A nanobody against a Methanosarcinales acylphosphatase

The surface covered by this nanobody spanned one face of a helix in the acylphosphatase, the loop leading into it, a nearby strand and the C-terminal stretch of the chain. It mixed aromatic and aliphatic side chains with polar and charged groups.

Target sequence: MKTVQIIVTGRVQGVGFRYFTVRCANDLGLCGWVRNLPDGSVETAIQGQGEKIEEMIRLLKQGPGAANVSGLEIKEIESGSEELSGFAMRF

Starting nanobody: EVQLVESGGGLVQPGRSLTLSCAASGFSISGYQMGWYRQAPGKQRELVAAIIPVYPSYADSVKGRFTISRDNAKNSIYLQMNSLRPEDTALYYCAALSPYGRNEVYWGQGTQVTVSS

Predicted starting complex, target first:
């Protein structure tokens, strides 16, 4: 069980990226959240088994068809609290 | 123009059930994350349950007792609350978060749930 923070850059807002992220995370049984950042990037925190997190990262690099992912910044973090048992969008 | 109207709150005994409803107008909920939040006196507002079109998520404290559902034809969401406890006492709010906007959130006015023996 580990938690990673990922910042996704590129043409990733307004293209269904957050919806894609929620779908993929739920299909993989990952918990966490995703949100748009003011600079045009997407931030996600993903918690689960390492193998599922690696698969999630591969999916995020691909993105939905309308997206153009130019980069991912990945950092393993120690999340302070678990607020949801699933995966949801945040403000 | 945009409205979220909650209903179904009330006073109930511990162990009983309630169903909350939230009717939306002025927009279609089908593309939105819909959710229920609650705020008890002296506490911060907390997320209880969310549904992104079909994927429900729950706070740990309510998992297994509460169920969120969505009815796009009625432009409404529901929260079935079973096995209610005194710590569930709070003002319950419906909220809508656009997946495409800059984190815009629409709030309802709230419906009171009081669980007391």
């Amino acid at each position: 069980m580990k938690t990673v923070q990922i910042i996704v850059t590129g043409r990733v807002q307004g293209v269904g990226f957050r919806y894609f992220t929620v779908r993929c995370a739920n299909d993989l049984g990952l918990c966490g959240w995703v949100r748009n950042l003011p600079d045009g990037s997407v931030e996600t925190a993903i918690q689960g088994q390492g193998e599922k997190i690696e698969e999630m990262i591969r999916l995020l690099k691909q993105g939905p068809g309308a997206a153009n992912v130019s980069g991912l910044e990945i950092k393993e973090i120690e999340s302070g609290s678990e607020e949801l048992s699933g995966f949801a969008m945040r403000f | 123009e945009v409205q979220l109207v909650e209903s179904g709150g009330g006073l109930v005994q511990p162990g009983r059930s309630l169903t909350l409803s939230c009717a939306a107008s002025g927009f279609s909920i089908s593309g939105y994350q819909m959710g229920w939040y609650r705020q008890a006196p002296g506490k911060q507002r907390e997320l209880v349950a969310a549904i992104i079109p079909v994927y429900p998520s729950y706070a740990d404290s309510v998992k297994g007792r509460f169920t969120i559902s969505r009815d796009n034809a009625k432009n409404s969401i529901y929260l079935q609350m079973n096995s209610l406890r005194p710590e569930d006492t709070a003002l319950y709010y419906c909220a809508a978060l656009s997946p495409y906007g800059r984190n815009e959130v629409y709030w309802g006015q709230g419906t009171q749930v009081t669980v007391s023996s």

All structures and effects on binding were computed rather than measured, so they may be mistaken. Residues are numbered sequentially along each chain, without an antibody numbering scheme. Each mutant was made from the current lead and compared with it, beginning with the starting nanobody, which could not be placed reliably on the target.

1. V105T, in CDR3, reduced predicted binding. Threonine kept the branched shape of valine but exchanged a methyl group for a hydroxyl. Neither version had a dependable bound structure, so no contact could explain the loss.

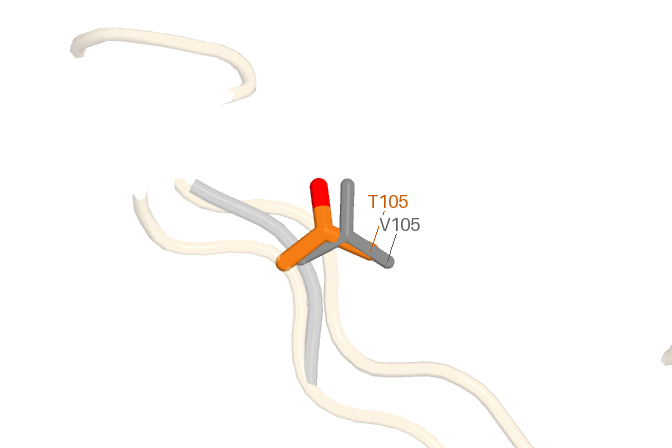
V105T, with the old binder laid onto the new pose, the old side chain gray and the new one orange; target residues, blue in close-ups, are too distant to be drawn. In every panel, a dashed line is a polar contact in that particular model; the text follows the consensus of the predictions, so the two can differ.

2. Computed binding went down with Y58A in CDR2. The substitution cut a large aromatic side chain back to a methyl group, but the placement of the nanobody remained uncertain, leaving the cause unknown.

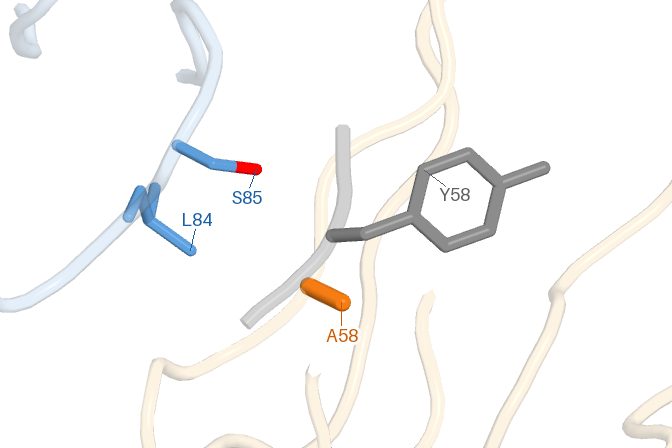
Y58A, shown with target residues L84 and S85.

3. The CDR3 substitution S98Y was predicted to be deleterious. A bulky ring replaced a small polar side chain, again with no trustworthy interface to interpret. The starting nanobody remained the current lead.

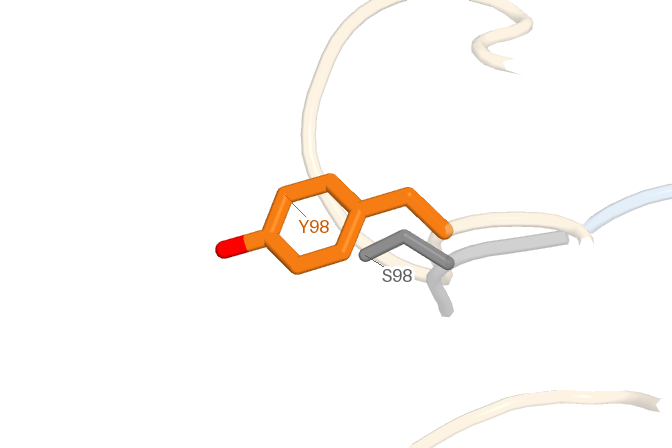
S98Y, with the old binder laid onto the new pose and no target residue near enough to draw.

4. With P99I in CDR3, predicted binding was greatly improved. The nanobody now took up a well-defined position, with I99 resting against Y19 on the target helix. Isoleucine probably supplied a good hydrophobic partner for that ring, and removing proline may also have freed the loop backbone to fit the surface. This mutant became the current lead.

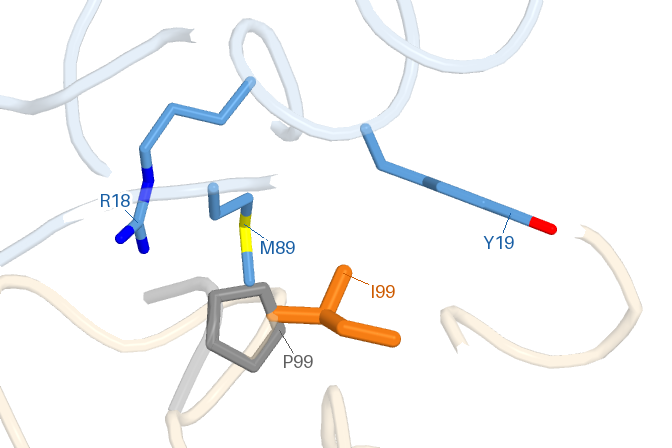
P99I, shown with target residues R18, Y19 and M89.

5. G101T, further along CDR3, sent computed binding sharply down. The backbone of G101 had formed a hydrogen bond with target R18, whereas the mutant could no longer be placed with confidence. Glycine allows backbone angles and close approaches that are difficult for a β-branched residue, and the loop may have needed that freedom.

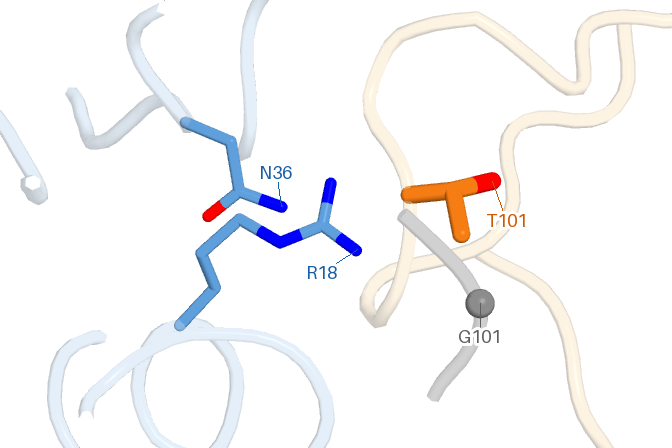
G101T laid onto the earlier design's pose, with target residues R18 and N36.

6. V105L, near the end of CDR3, was predicted to be beneficial. Both valine and leucine lay against target F91, so the longer side chain presumably fitted the same ring better. A preference for hydrophobic bulk would also agree with the earlier result for threonine. L105 was carried forward alongside I99.

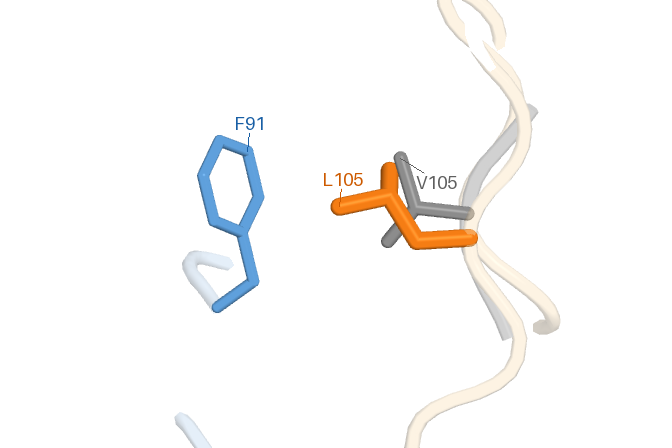
V105L, shown with target residue F91.

7. Predicted binding was greatly reduced by S98M in CDR3. Serine had used its backbone to hydrogen-bond with target R18, and with methionine no reliable binding mode remained. Since tyrosine also fared poorly here, the loop may have had room for only a small side chain.

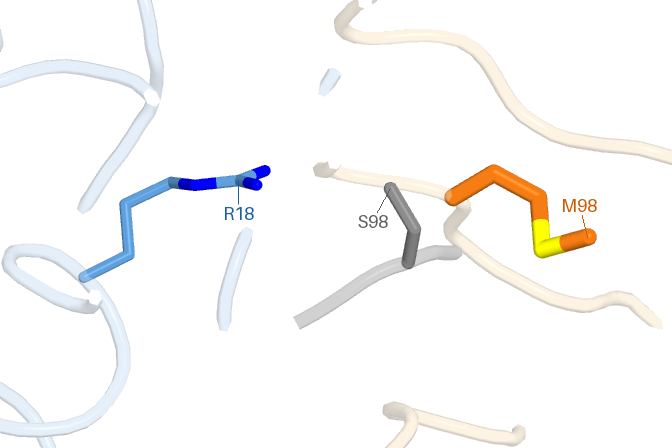
S98M laid onto the earlier design's pose, with target residue R18.

8. L97P, near the start of CDR3, was predicted to be strongly deleterious. Leucine had nestled against target M89 and F91, while the mutant had no clear position on the target. Proline has less hydrophobic reach and constrains the backbone, and either property could have been responsible.

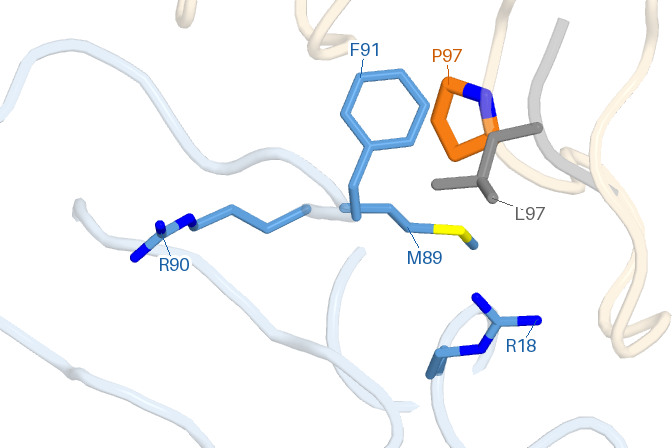
L97P, shown with target residues R18, M89, R90 and F91.

9. R102T in CDR3 left predicted binding essentially unchanged. The hydrogen bond to target Q13 disappeared, but threonine preserved the backbone hydrogen bonds to target R18 and N36, and framework residue L47 gained contact with target L84. The backbone seemed to matter more than the side chain here. The current lead kept its arginine.

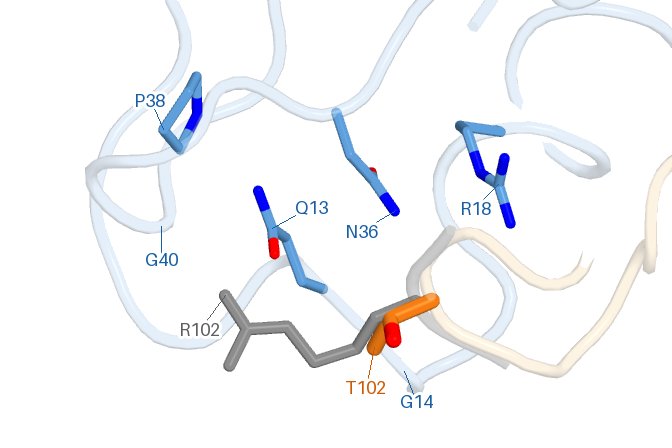
R102T, shown with target residues including Q13, R18 and N36.

10. P56V, in CDR2, was predicted to be neutral. Neither residue touched the target consistently, which probably explained the tolerance. The neighbouring binder residue Y55 lost its contact with target V22 at no evident cost, and the substitution was not retained.

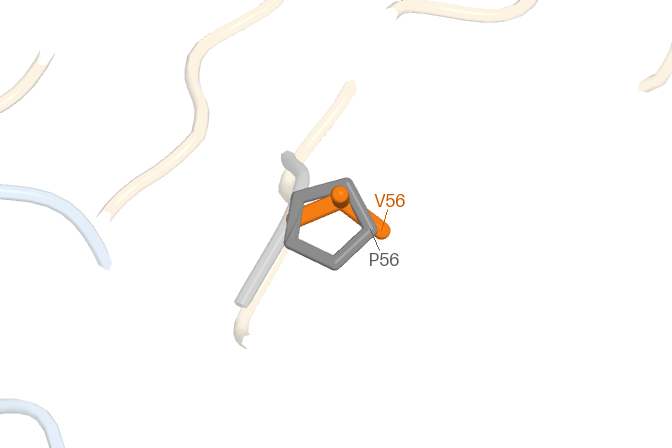
P56V, with no target residue near enough to draw.

11. Computed binding went far down with L97F in CDR3. Phenylalanine still met target F91 but lost leucine's contact with target M89, and binder P53 no longer lay against target Y19. The rigid ring may have fitted poorly and shifted the interface, suggesting that hydrophobicity alone was insufficient.

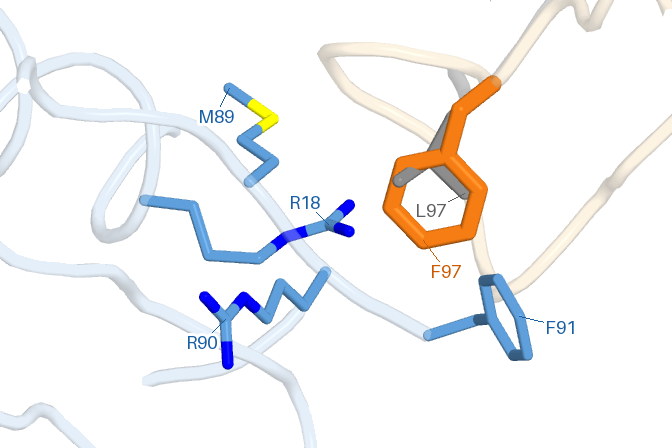
L97F, shown with target residues R18, M89, R90 and F91.

12. Y100P, in the middle of CDR3, severely reduced predicted binding. Tyrosine had covered target G16, where the lack of a side chain lets a ring approach closely. With proline, the bound arrangement became uncertain, perhaps through loss of that contact or distortion of the segment that bonded to target R18.

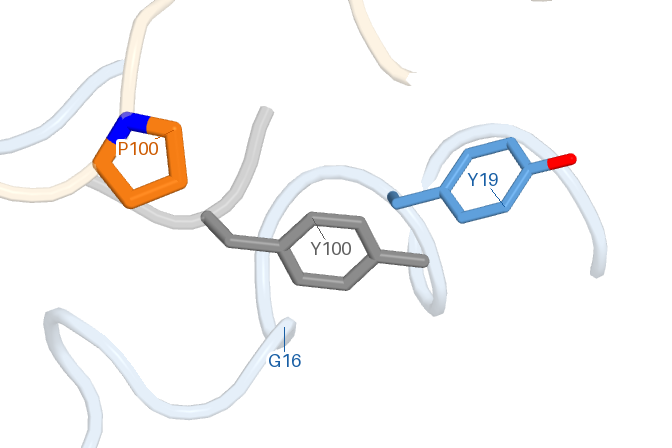
Y100P laid onto the earlier design's pose, with target residues G16 and Y19.

13. In CDR1, Q33F was predicted to be highly deleterious. Glutamine had both leaned on target M89 and hydrogen-bonded to its backbone, while the mutant gave no dependable complex. Phenylalanine's ring cannot supply that bond, and its bulk may have added to the problem.

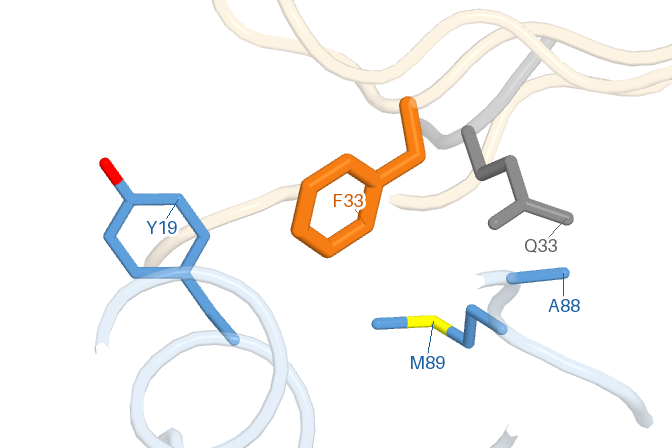
Q33F, shown with target residues Y19, A88 and M89.

14. Computed binding went up with P53G in CDR2. Proline had sat against target Y19, which glycine only grazed, so direct contact did not explain the gain. A more flexible backbone may have let adjacent residues settle better. G53 joined I99 and L105 in the current lead.

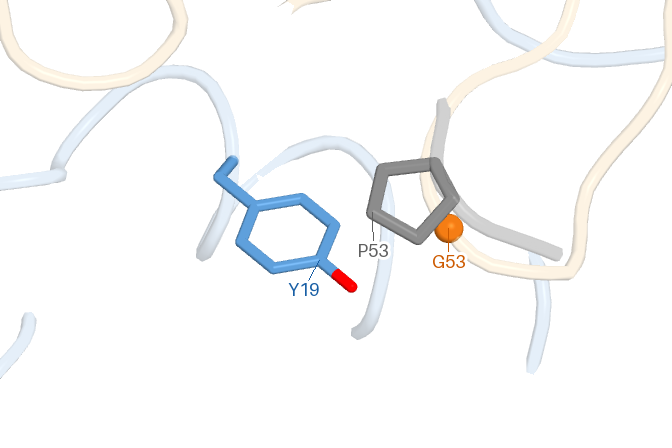
P53G, shown with target residue Y19.

15. L97W in CDR3 caused a large drop in computed binding. In the current lead, leucine touched target M89, R90 and F91, but the tryptophan mutant could not be positioned reliably. Taken with proline and phenylalanine, this suggested a site suited to the particular size and shape of leucine.

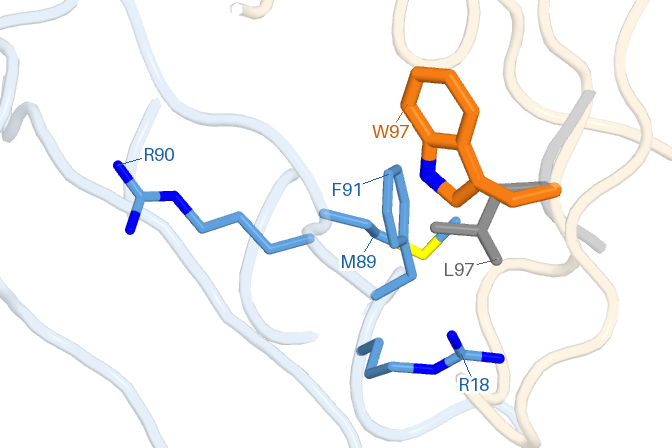
L97W laid onto the earlier design's pose, with target residues R18, M89, R90 and F91.

16. Predicted binding was about the same after Y58N in CDR2. Asparagine maintained tyrosine's backbone hydrogen bonding with target S85, although binder R102 lost its backbone bond to target R18. The ring appeared dispensable in this setting, but the loss with alanine in the starting nanobody cautioned against assuming that any residue would serve. Y58 was kept.

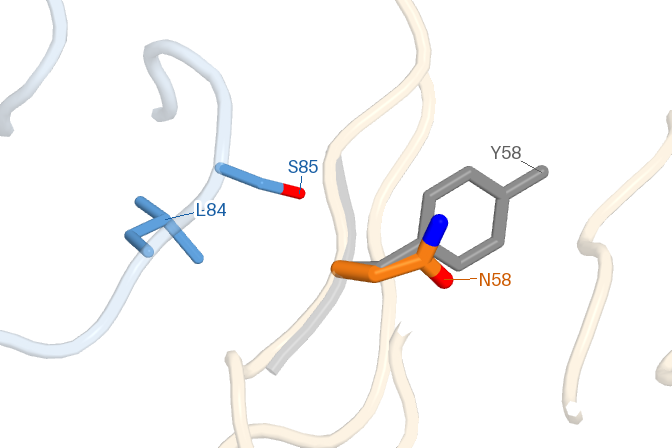
Y58N, shown with target residues L84 and S85.

The best design was mutant 14, carrying P53G, P99I and V105L. Its predicted binding was greatly improved over the start, and its interface was modelled with confidence.

Final nanobody: EVQLVESGGGLVQPGRSLTLSCAASGFSISGYQMGWYRQAPGKQRELVAAIIGVYPSYADSVKGRFTISRDNAKNSIYLQMNSLRPEDTALYYCAALSIYGRNELYWGQGTQVTVSS

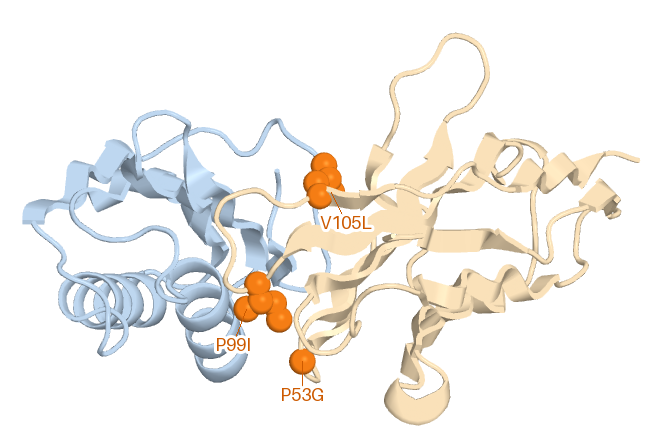
The whole final complex, with the target pale blue, the binder pale orange and the side chains that differ from the start as orange spheres.

Overall, the predictions favored a binder that covered two hydrophobic patches. On the target helix, binder I99 and I52 met Y19, while binder Y55 lay across target V22, R23 and N26. At the target's C-terminus, binder L97 spanned M89 to F91, with binder L105, Y37 and W107 also gathered around F91. Among the residues compared, the preferred choices were isoleucine at 99, leucine at 97 and 105, and glutamine at 33, where it could bond to the backbone of target M89.

The binder's backbone carried much of the remaining interface, with residues 98, 99, 101 and 102 bonding to target R18 and residue 58 to target S85. The predictions favored small residues at 98 and 101, tyrosine at 100 and glycine at 53, while tolerating the substitutions V56, N58 and T102. They argued against proline at 97, 99 or 100, aromatic rings at 33 or 97, added bulk at 98 or 101 and, on less certain structural grounds, alanine at 58 or threonine at 105.